The target is chorismate mutase from Streptomyces.

Target sequence: MSPAPGPAAVRAVRGGITVAEDSPRQIADATRTLVGELLVRNGLERDAVISLIFTCSPDLTSDTPALALREDGWEVPALCAADTAWSGAPARTVRVLAHVTSCGPLAPVYLGDCAPTRPVQSPA

Starting nanobody, numbered sequentially along the chain: EVQLVESGGGLVQPGRSLTLSCAASGFTIILFIGGWYRQAPGKQRELVAAIFLDGTKYADSVKGRFTISRDNAKNSIYLQMNSLRPEDTALYYCAAQAPTRPLDYWGQGTQVTVSS

The two are predicted to dock like this:
Amino acid sequence: MSPAPGPAAVRAVRGGITVAEDSPRQIADATRTLVGELLVRNGLERDAVISLIFTCSPDLTSDTPALALREDGWEVPALCAADTAWSGAPARTVRVLAHVTSCGPLAPVYLGDCAPTRPVQSPA
Amino acid sequence: EVQLVESGGGLVQPGRSLTLSCAASGFTIILFIGGWYRQAPGKQRELVAAIFLDGTKYADSVKGRFTISRDNAKNSIYLQMNSLRPEDTALYYCAAQAPTRPLDYWGQGTQVTVSS
Repeated sequence: MSPAPGPAAVRAVRGGITVAEDSPRQIADATRTLVGELLVRNGLERDAVISLIFTCSPDLTSDTPALALREDGWEVPALCAADTAWSGAPARTVRVLAHVTSCGPLAPVYLGDCAPTRPVQSPA
Repeated sequence: EVQLVESGGGLVQPGRSLTLSCAASGFTIILFIGGWYRQAPGKQRELVAAIFLDGTKYADSVKGRFTISRDNAKNSIYLQMNSLRPEDTALYYCAAQAPTRPLDYWGQGTQVTVSS
């Protein structure tokens, strides 16, 4: 029997997902997929999640990601905000920052062509 | 009415292969995170492999030997287990997880025993 791990700490993990189209169903399904994969890939249970902060790119206007979690019956504190519009930002993207209780390192999850790269530099 | 049914377990010699199958009924498996977990006697259940829409994850102890796959037409997931070792002996469970919901489906398990 292994000894218990050390005390859990508050940690943050990021993710994002490309949404197929701007519709309430597609936003909700993408949100469920993103959060679900974030949990499973990092070995986290729902009870480990303290809060979720979502952003949507400006071209996603038909619904809010947090509604999907409420519809699923998961009462987690969540906030949805508009993402910054800039020339290098990926289209049709939901992003998340999760604050969780975890004992170990966490890996970000990006689904579709939405992983952060370097900022796009404007000539002027 | 909702079921996950595992098959393909058994007794095999070290170095041999087995394929585990898991058929889902009453729901569509692609809408869930598919996975295989195992539990050896006296141990906690551990993830062996998970299949996502765009990738897979494997436990370090099985990387390069085991392969998870999905057949959406048959509503099934599979675990190909090659180069089996005695330490792979366990009860293997198929899972379909929707972690944002109180909605995890589990099979009853299929025993895999690897010994001479």

Every structure and outcome here is computed, so each verdict rests on a prediction rather than a measurement.

Our first design is G55D, in the binder's CDR2, and it is predicted to be strongly affinity-lowering. Gly55 only grazes the target's Arg41, and with aspartate there the model cannot place the binder reliably. An acid beside an arginine sounds attractive, but the binder's Asp54 already lies close to the target's Glu37, so another negative charge may be too much.

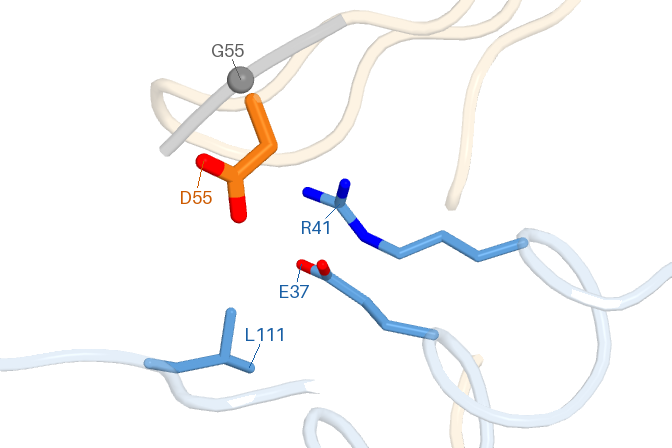
G55D laid onto the earlier pose, with the old residue in gray, the new one in orange, and target residues Glu37, Arg41 and Leu111 in blue. Here and below, any dashes link polar atoms that lie close in one sampled model; the description keeps to bonds found in a majority of the models.

In CDR3, the T100Y substitution is expected to reduce affinity sharply. Thr100 rests against the target's Val35, Leu69 and Trp74 and hydrogen-bonds to its Asp72. Tyrosine gives no dependable pose. It keeps a hydroxyl, but its ring is probably too large for the space that threonine fills.

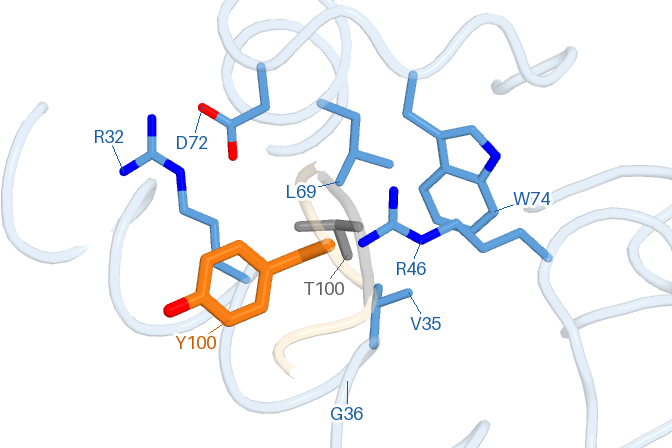
T100Y among target residues including Val35, Leu69, Asp72 and Trp74.

One position along, our model suggests that R101W severely hinders recognition of the target. Arg101 lies against the target's Asp72 and forms a salt bridge with it, although the target's positive Arg32 is also near. Tryptophan would remove both the attraction and the repulsion while adding bulk, and the binder's placement becomes uncertain.

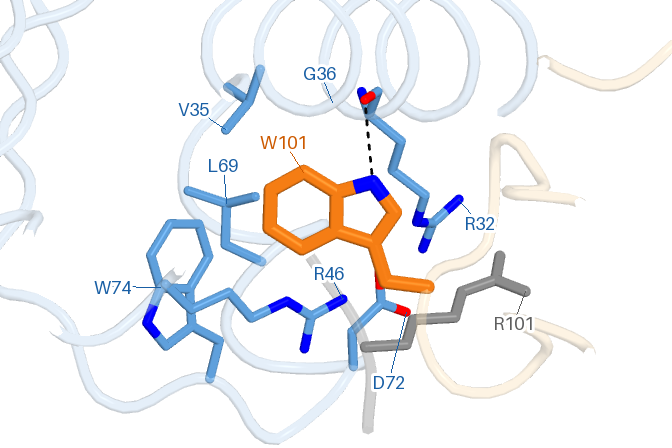
R101W with the target's Arg32, Arg46, Asp72 and their neighbours.

Back in CDR2, variant F52Y is computed to be strongly affinity-lowering. Phe52 sits against the target's Glu37, Val40 and Arg41. Tyrosine adds just a hydroxyl, yet no convincing complex emerges. Perhaps there is no room, or no polar partner, at the tip of the ring.

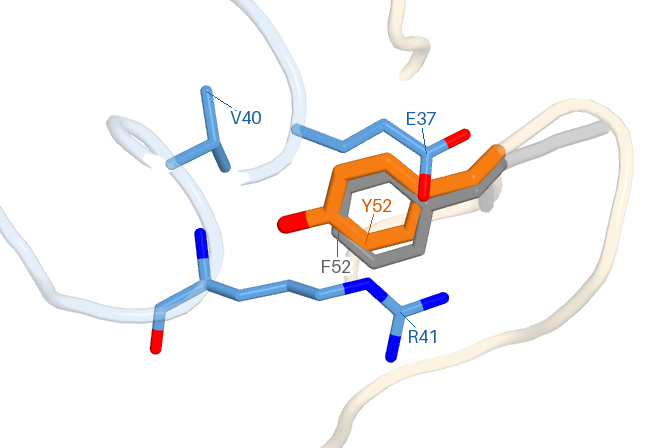
F52Y laid onto the earlier pose beside the target's Glu37, Val40 and Arg41.

The G55S substitution greatly enhances predicted affinity. Where glycine hardly reached the target, Ser55 hydrogen-bonds to the target's Glu37 and Arg41 and leans on that arginine. A small, neutral hydroxyl can serve both charges, which may be why it succeeds where aspartate fails.

The pose also shifts. The binder's Ile33 gains contact with target Leu39, its Phe52 trades target Arg41 for Gly36, and its framework Tyr37 hydrogen-bonds to target Glu45. The binder's Asp54 gives up its salt bridge to Arg41 but escapes the like charge of Glu37. This design becomes the baseline.

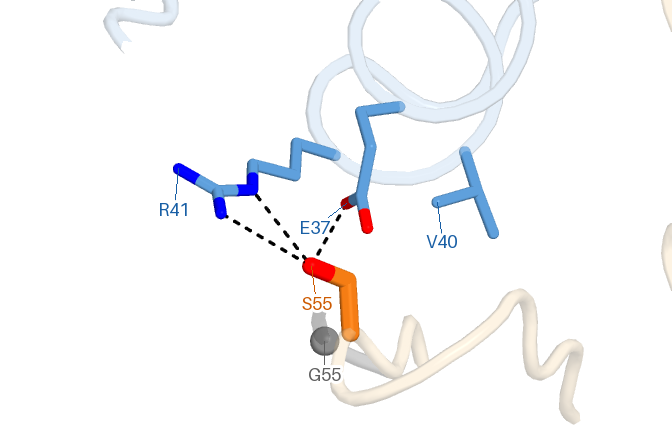
G55S, with the old binder laid onto the new pose, near the target's Glu37, Val40 and Arg41.

With Ser55 in place, our model suggests that L53I, also in CDR2, greatly hinders recognition. Leu53 merely brushes the target's Thr33 and Glu37, yet its isomer leaves the complex unresolved. Such light contacts do not explain the loss, though branching next to the backbone might disturb the loop.

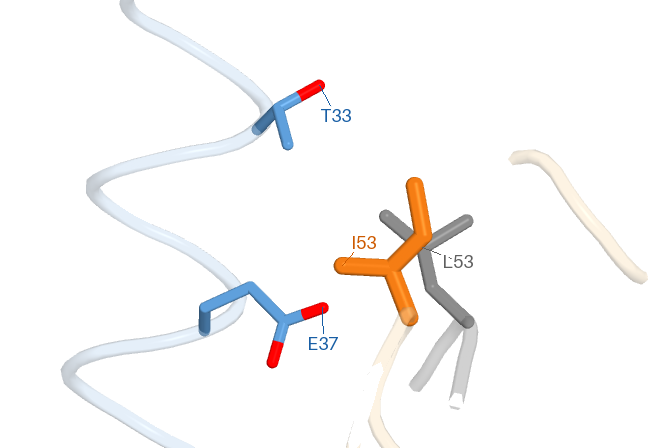
L53I laid onto the earlier pose, with the target's Thr33 and Glu37.

Variant D104T, in CDR3, is predicted to be affinity-lowering. In the baseline, Asp104 makes a salt bridge with the target's Arg46. Neutral threonine scarcely meets that arginine. The binder's Gln97 now packs against it, but this apparently does not make up for the missing charge pair.

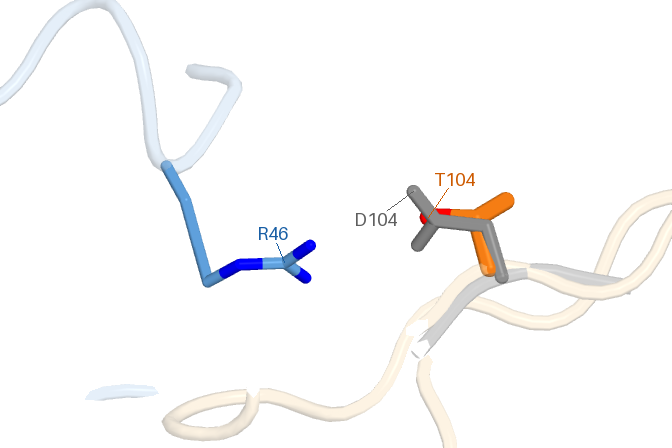
D104T beside the target's Arg46.

The L53Y substitution is about neutral for modelled affinity. Tyrosine settles against the target's Thr33, which leucine only skimmed, but the added contact brings no clear benefit, and the baseline keeps Leu53. Since a large ring is tolerated here, isoleucine's trouble seems more a matter of shape than size.

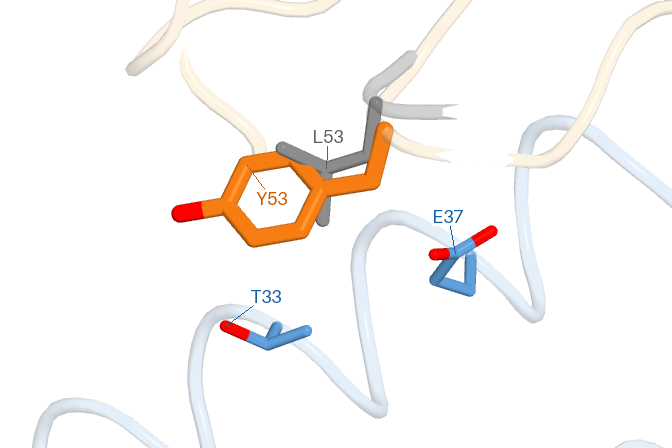
L53Y with target residues Thr33 and Glu37.

Our model suggests that R101Y, in CDR3, strongly hinders recognition. In the shifted pose, Arg101 lies along the target's Asp72 and makes a backbone hydrogen bond to the target's Arg46. With tyrosine, no trustworthy pose is found. A backbone bond could in principle survive the mutation, so the arginine side chain may help hold the loop in position.

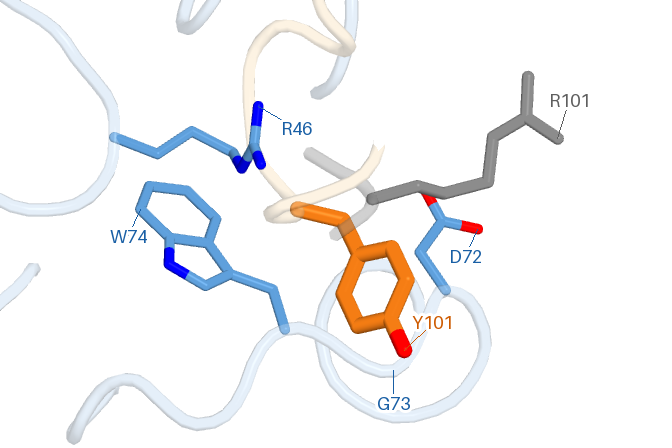
R101Y laid onto the earlier pose, with the target's Arg46, Asp72, Gly73 and Trp74.

Variant D104E comes out as strongly affinity-lowering in the prediction. Glutamate keeps the negative charge, but the salt bridge to the target's Arg46 dwindles to a glancing contact. The extra methylene probably carries the carboxylate out of position. Taken with D104T, this suggests that both charge and reach matter.

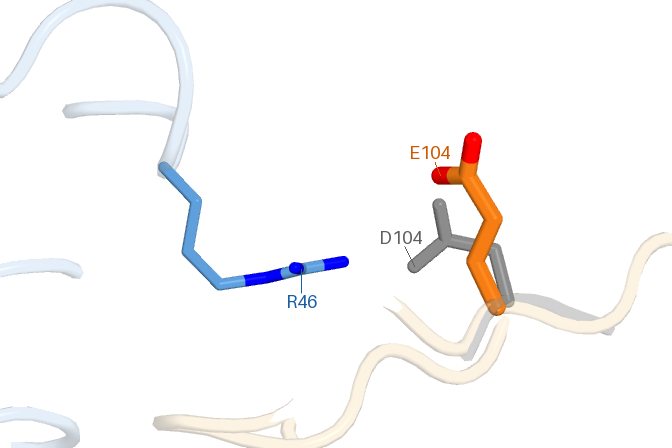
D104E and the target's Arg46.

Also in CDR3, the P99V substitution is expected to reduce affinity. Pro99 sits on the target's Gly36. Valine keeps that contact and adds the target's Val35, but the binder's Pro102 comes away from target Gly73. Proline restricts the backbone, and the loop shape it supports may be worth more than the extra packing.

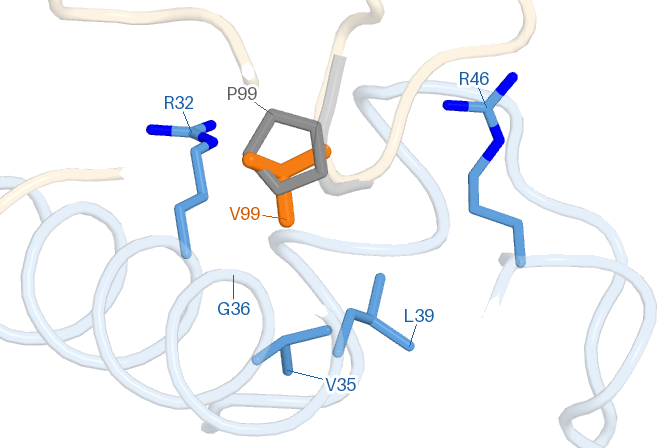
P99V with target residues including Val35, Gly36 and Leu39.

Our model suggests that R101N badly impairs recognition. Arginine's contacts with the target's Asp72 and Arg46 give way to a complex the model cannot settle on. Asparagine is polar, but it is short and uncharged, and so is probably a poor replacement beside that aspartate.

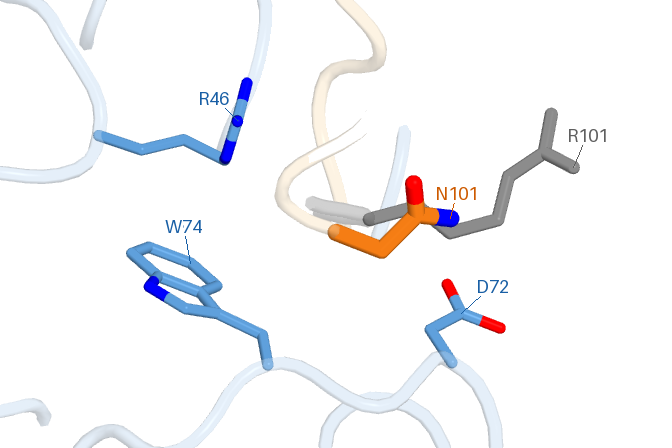
R101N laid onto the earlier pose near the target's Arg46, Asp72 and Trp74.

Variant T100S is computed to be strongly affinity-lowering. Thr100 now touches the target's Arg32 as well as Val35, Leu69 and Trp74, and still hydrogen-bonds to its Asp72. Serine retains the hydroxyl and lacks only a methyl group, yet yields no reliable pose. With tyrosine also disfavored, the likely picture is a snug site in which that methyl fills a hydrophobic hollow.

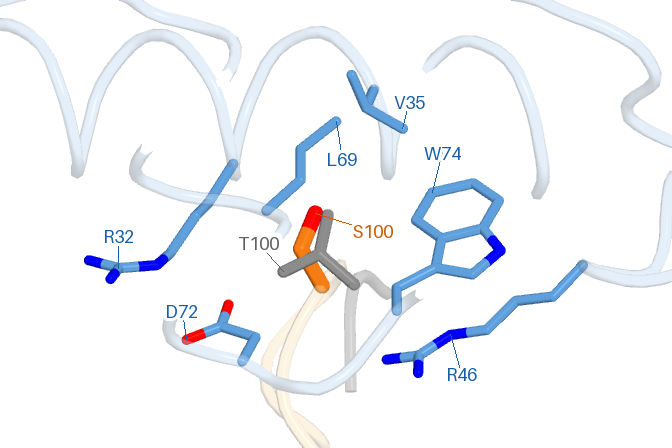
T100S among target residues including Arg32, Val35, Leu69, Asp72 and Trp74.

The R101K substitution greatly reduces predicted affinity. Lysine preserves the positive charge, but where arginine held against the target's Asp72 and Arg46, we no longer have a credible arrangement to inspect. Charge alone seems insufficient, and arginine's longer reach or flat guanidinium group may be what counts.

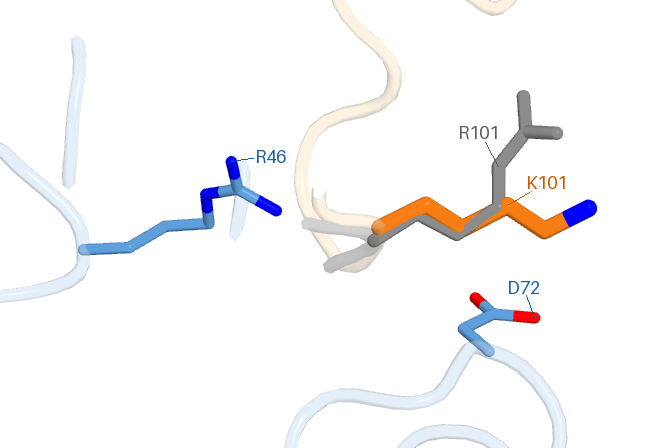
R101K with the target's Arg46 and Asp72.

Returning to CDR2, our model suggests that F52I severely hinders recognition. Phe52 spans the target's Thr33, Gly36, Glu37 and Val40, along one face of a helix. Isoleucine loses Thr33 and keeps the rest. Farther off, the binder's Tyr37 loses its hydrogen bond to target Glu45, and its Pro102 leaves target Gly73. The broad ring may help seat the whole binder.

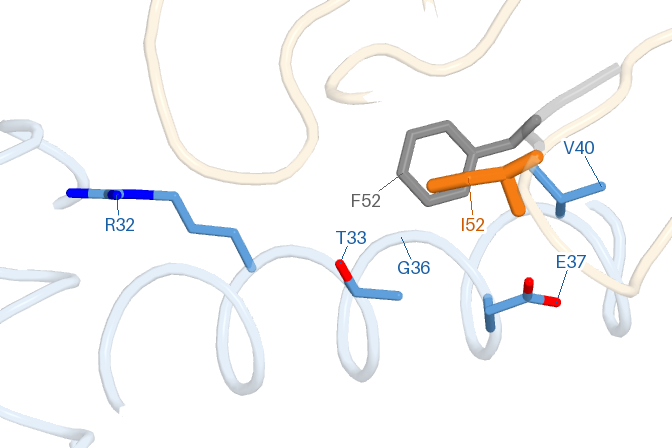
F52I beside the target's Arg32, Thr33, Gly36, Glu37 and Val40.

Variant F52S is predicted to be strongly affinity-lowering. Serine keeps contact with the target's Val40 and hydrogen-bonds to its Glu37, but no longer covers Thr33 or Gly36. The binder's Leu53 and Asp54 gain backbone hydrogen bonds to that glutamate, and its Ile33 reaches Gly36. Notice that new hydrogen bonds need not improve a design: polar groups must shed water to form them, and here they apparently cannot replace the ring's packing.

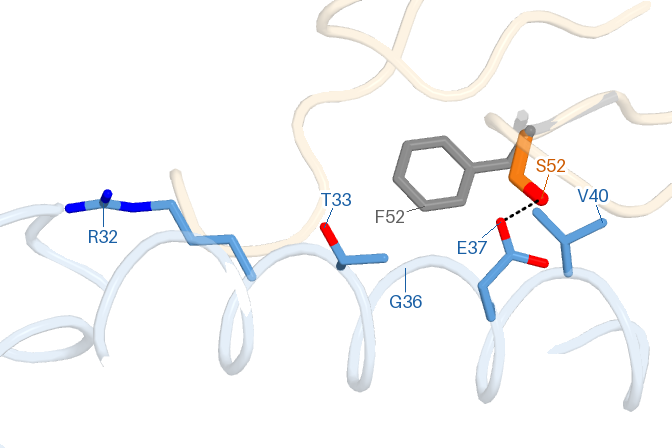
F52S with target residues Arg32, Thr33, Gly36, Glu37 and Val40.

Farther along CDR2, the K57Y substitution enhances predicted affinity. Lys57 rests only on the target's Gly43, whereas tyrosine covers Val40, Asn42 and Gly43, where the target's helix runs into a loop. The binder's framework Leu47 also comes against Gly43. A rigid ring plausibly covers this surface better than a flexible lysine does. K57Y joins G55S in the baseline.

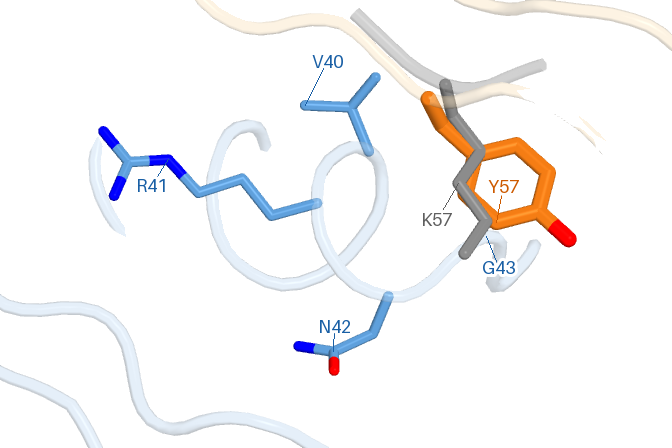
K57Y with the target's Val40, Arg41, Asn42 and Gly43.

On this baseline, our model suggests that R101Y hinders recognition. This time tyrosine keeps both the backbone hydrogen bond to the target's Arg46 and the packing against its Asp72, so the contacts alone do not explain the drop. Losing the positive charge near that aspartate is a possible cause. The penalty is milder than before, perhaps because the binder's Tyr57 steadies the complex, but Arg101 stays.

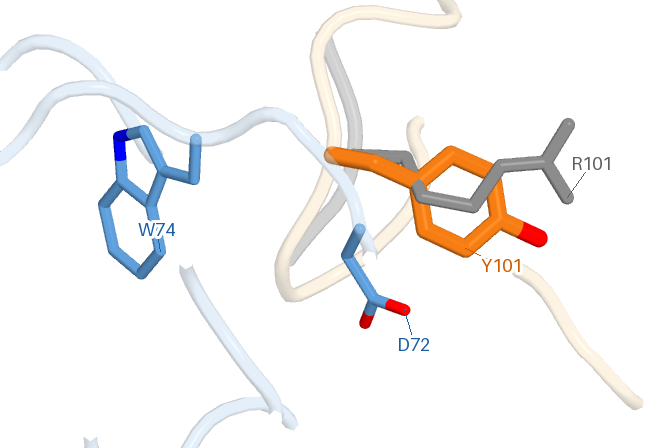
R101Y beside the target's Asp72 and Trp74.

The best design overall is G55S/K57Y, which has a confidently modelled interface and is predicted to bind far better than the starting nanobody.

Final sequence: EVQLVESGGGLVQPGRSLTLSCAASGFTIILFIGGWYRQAPGKQRELVAAIFLDSTYYADSVKGRFTISRDNAKNSIYLQMNSLRPEDTALYYCAAQAPTRPLDYWGQGTQVTVSS

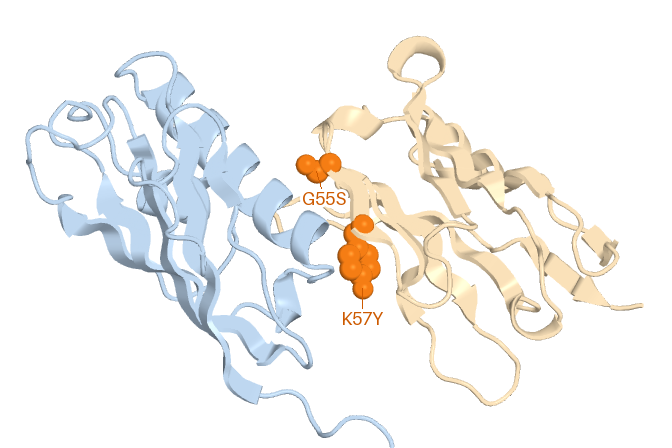
The whole final complex, with the target in pale blue, the binder in pale orange and the G55S/K57Y side chains as orange spheres.

So what does this target want from a binder? Along its helix from Thr33 to Asn42, the predictions favor broad packing with one small polar group. The binder's Ile33 meets target Leu39 and Val40, its Phe52 lies across the helix face, and its Tyr57 covers the helix end. Ser55 supplies a neutral hydroxyl to the target's Glu37 and Arg41, while framework Leu47 and Tyr37 extend the interface to the target's Gly43 and Glu45. Binder position 53 accepts leucine or tyrosine.

In CDR3, the predictions favor close matches of shape and charge. Proline suits position 99, over the target's Gly36. Threonine at 100 offers a methyl for the target's Val35, Leu69 and Trp74, and a hydroxyl for its Asp72. Arginine at 101 lies along that same aspartate, and aspartate at 104 pairs with the target's Arg46.

The predictions argue against an acid at binder position 55, isoleucine at 53, valine at 99, tyrosine at 100, a smaller or hydroxylated side chain at 52, and giving up the charge at 101 or 104. They also warn against assuming that a conservative mutation is safe: F52Y, T100S, R101K and D104E each change very little chemistry, and each carries a large predicted cost.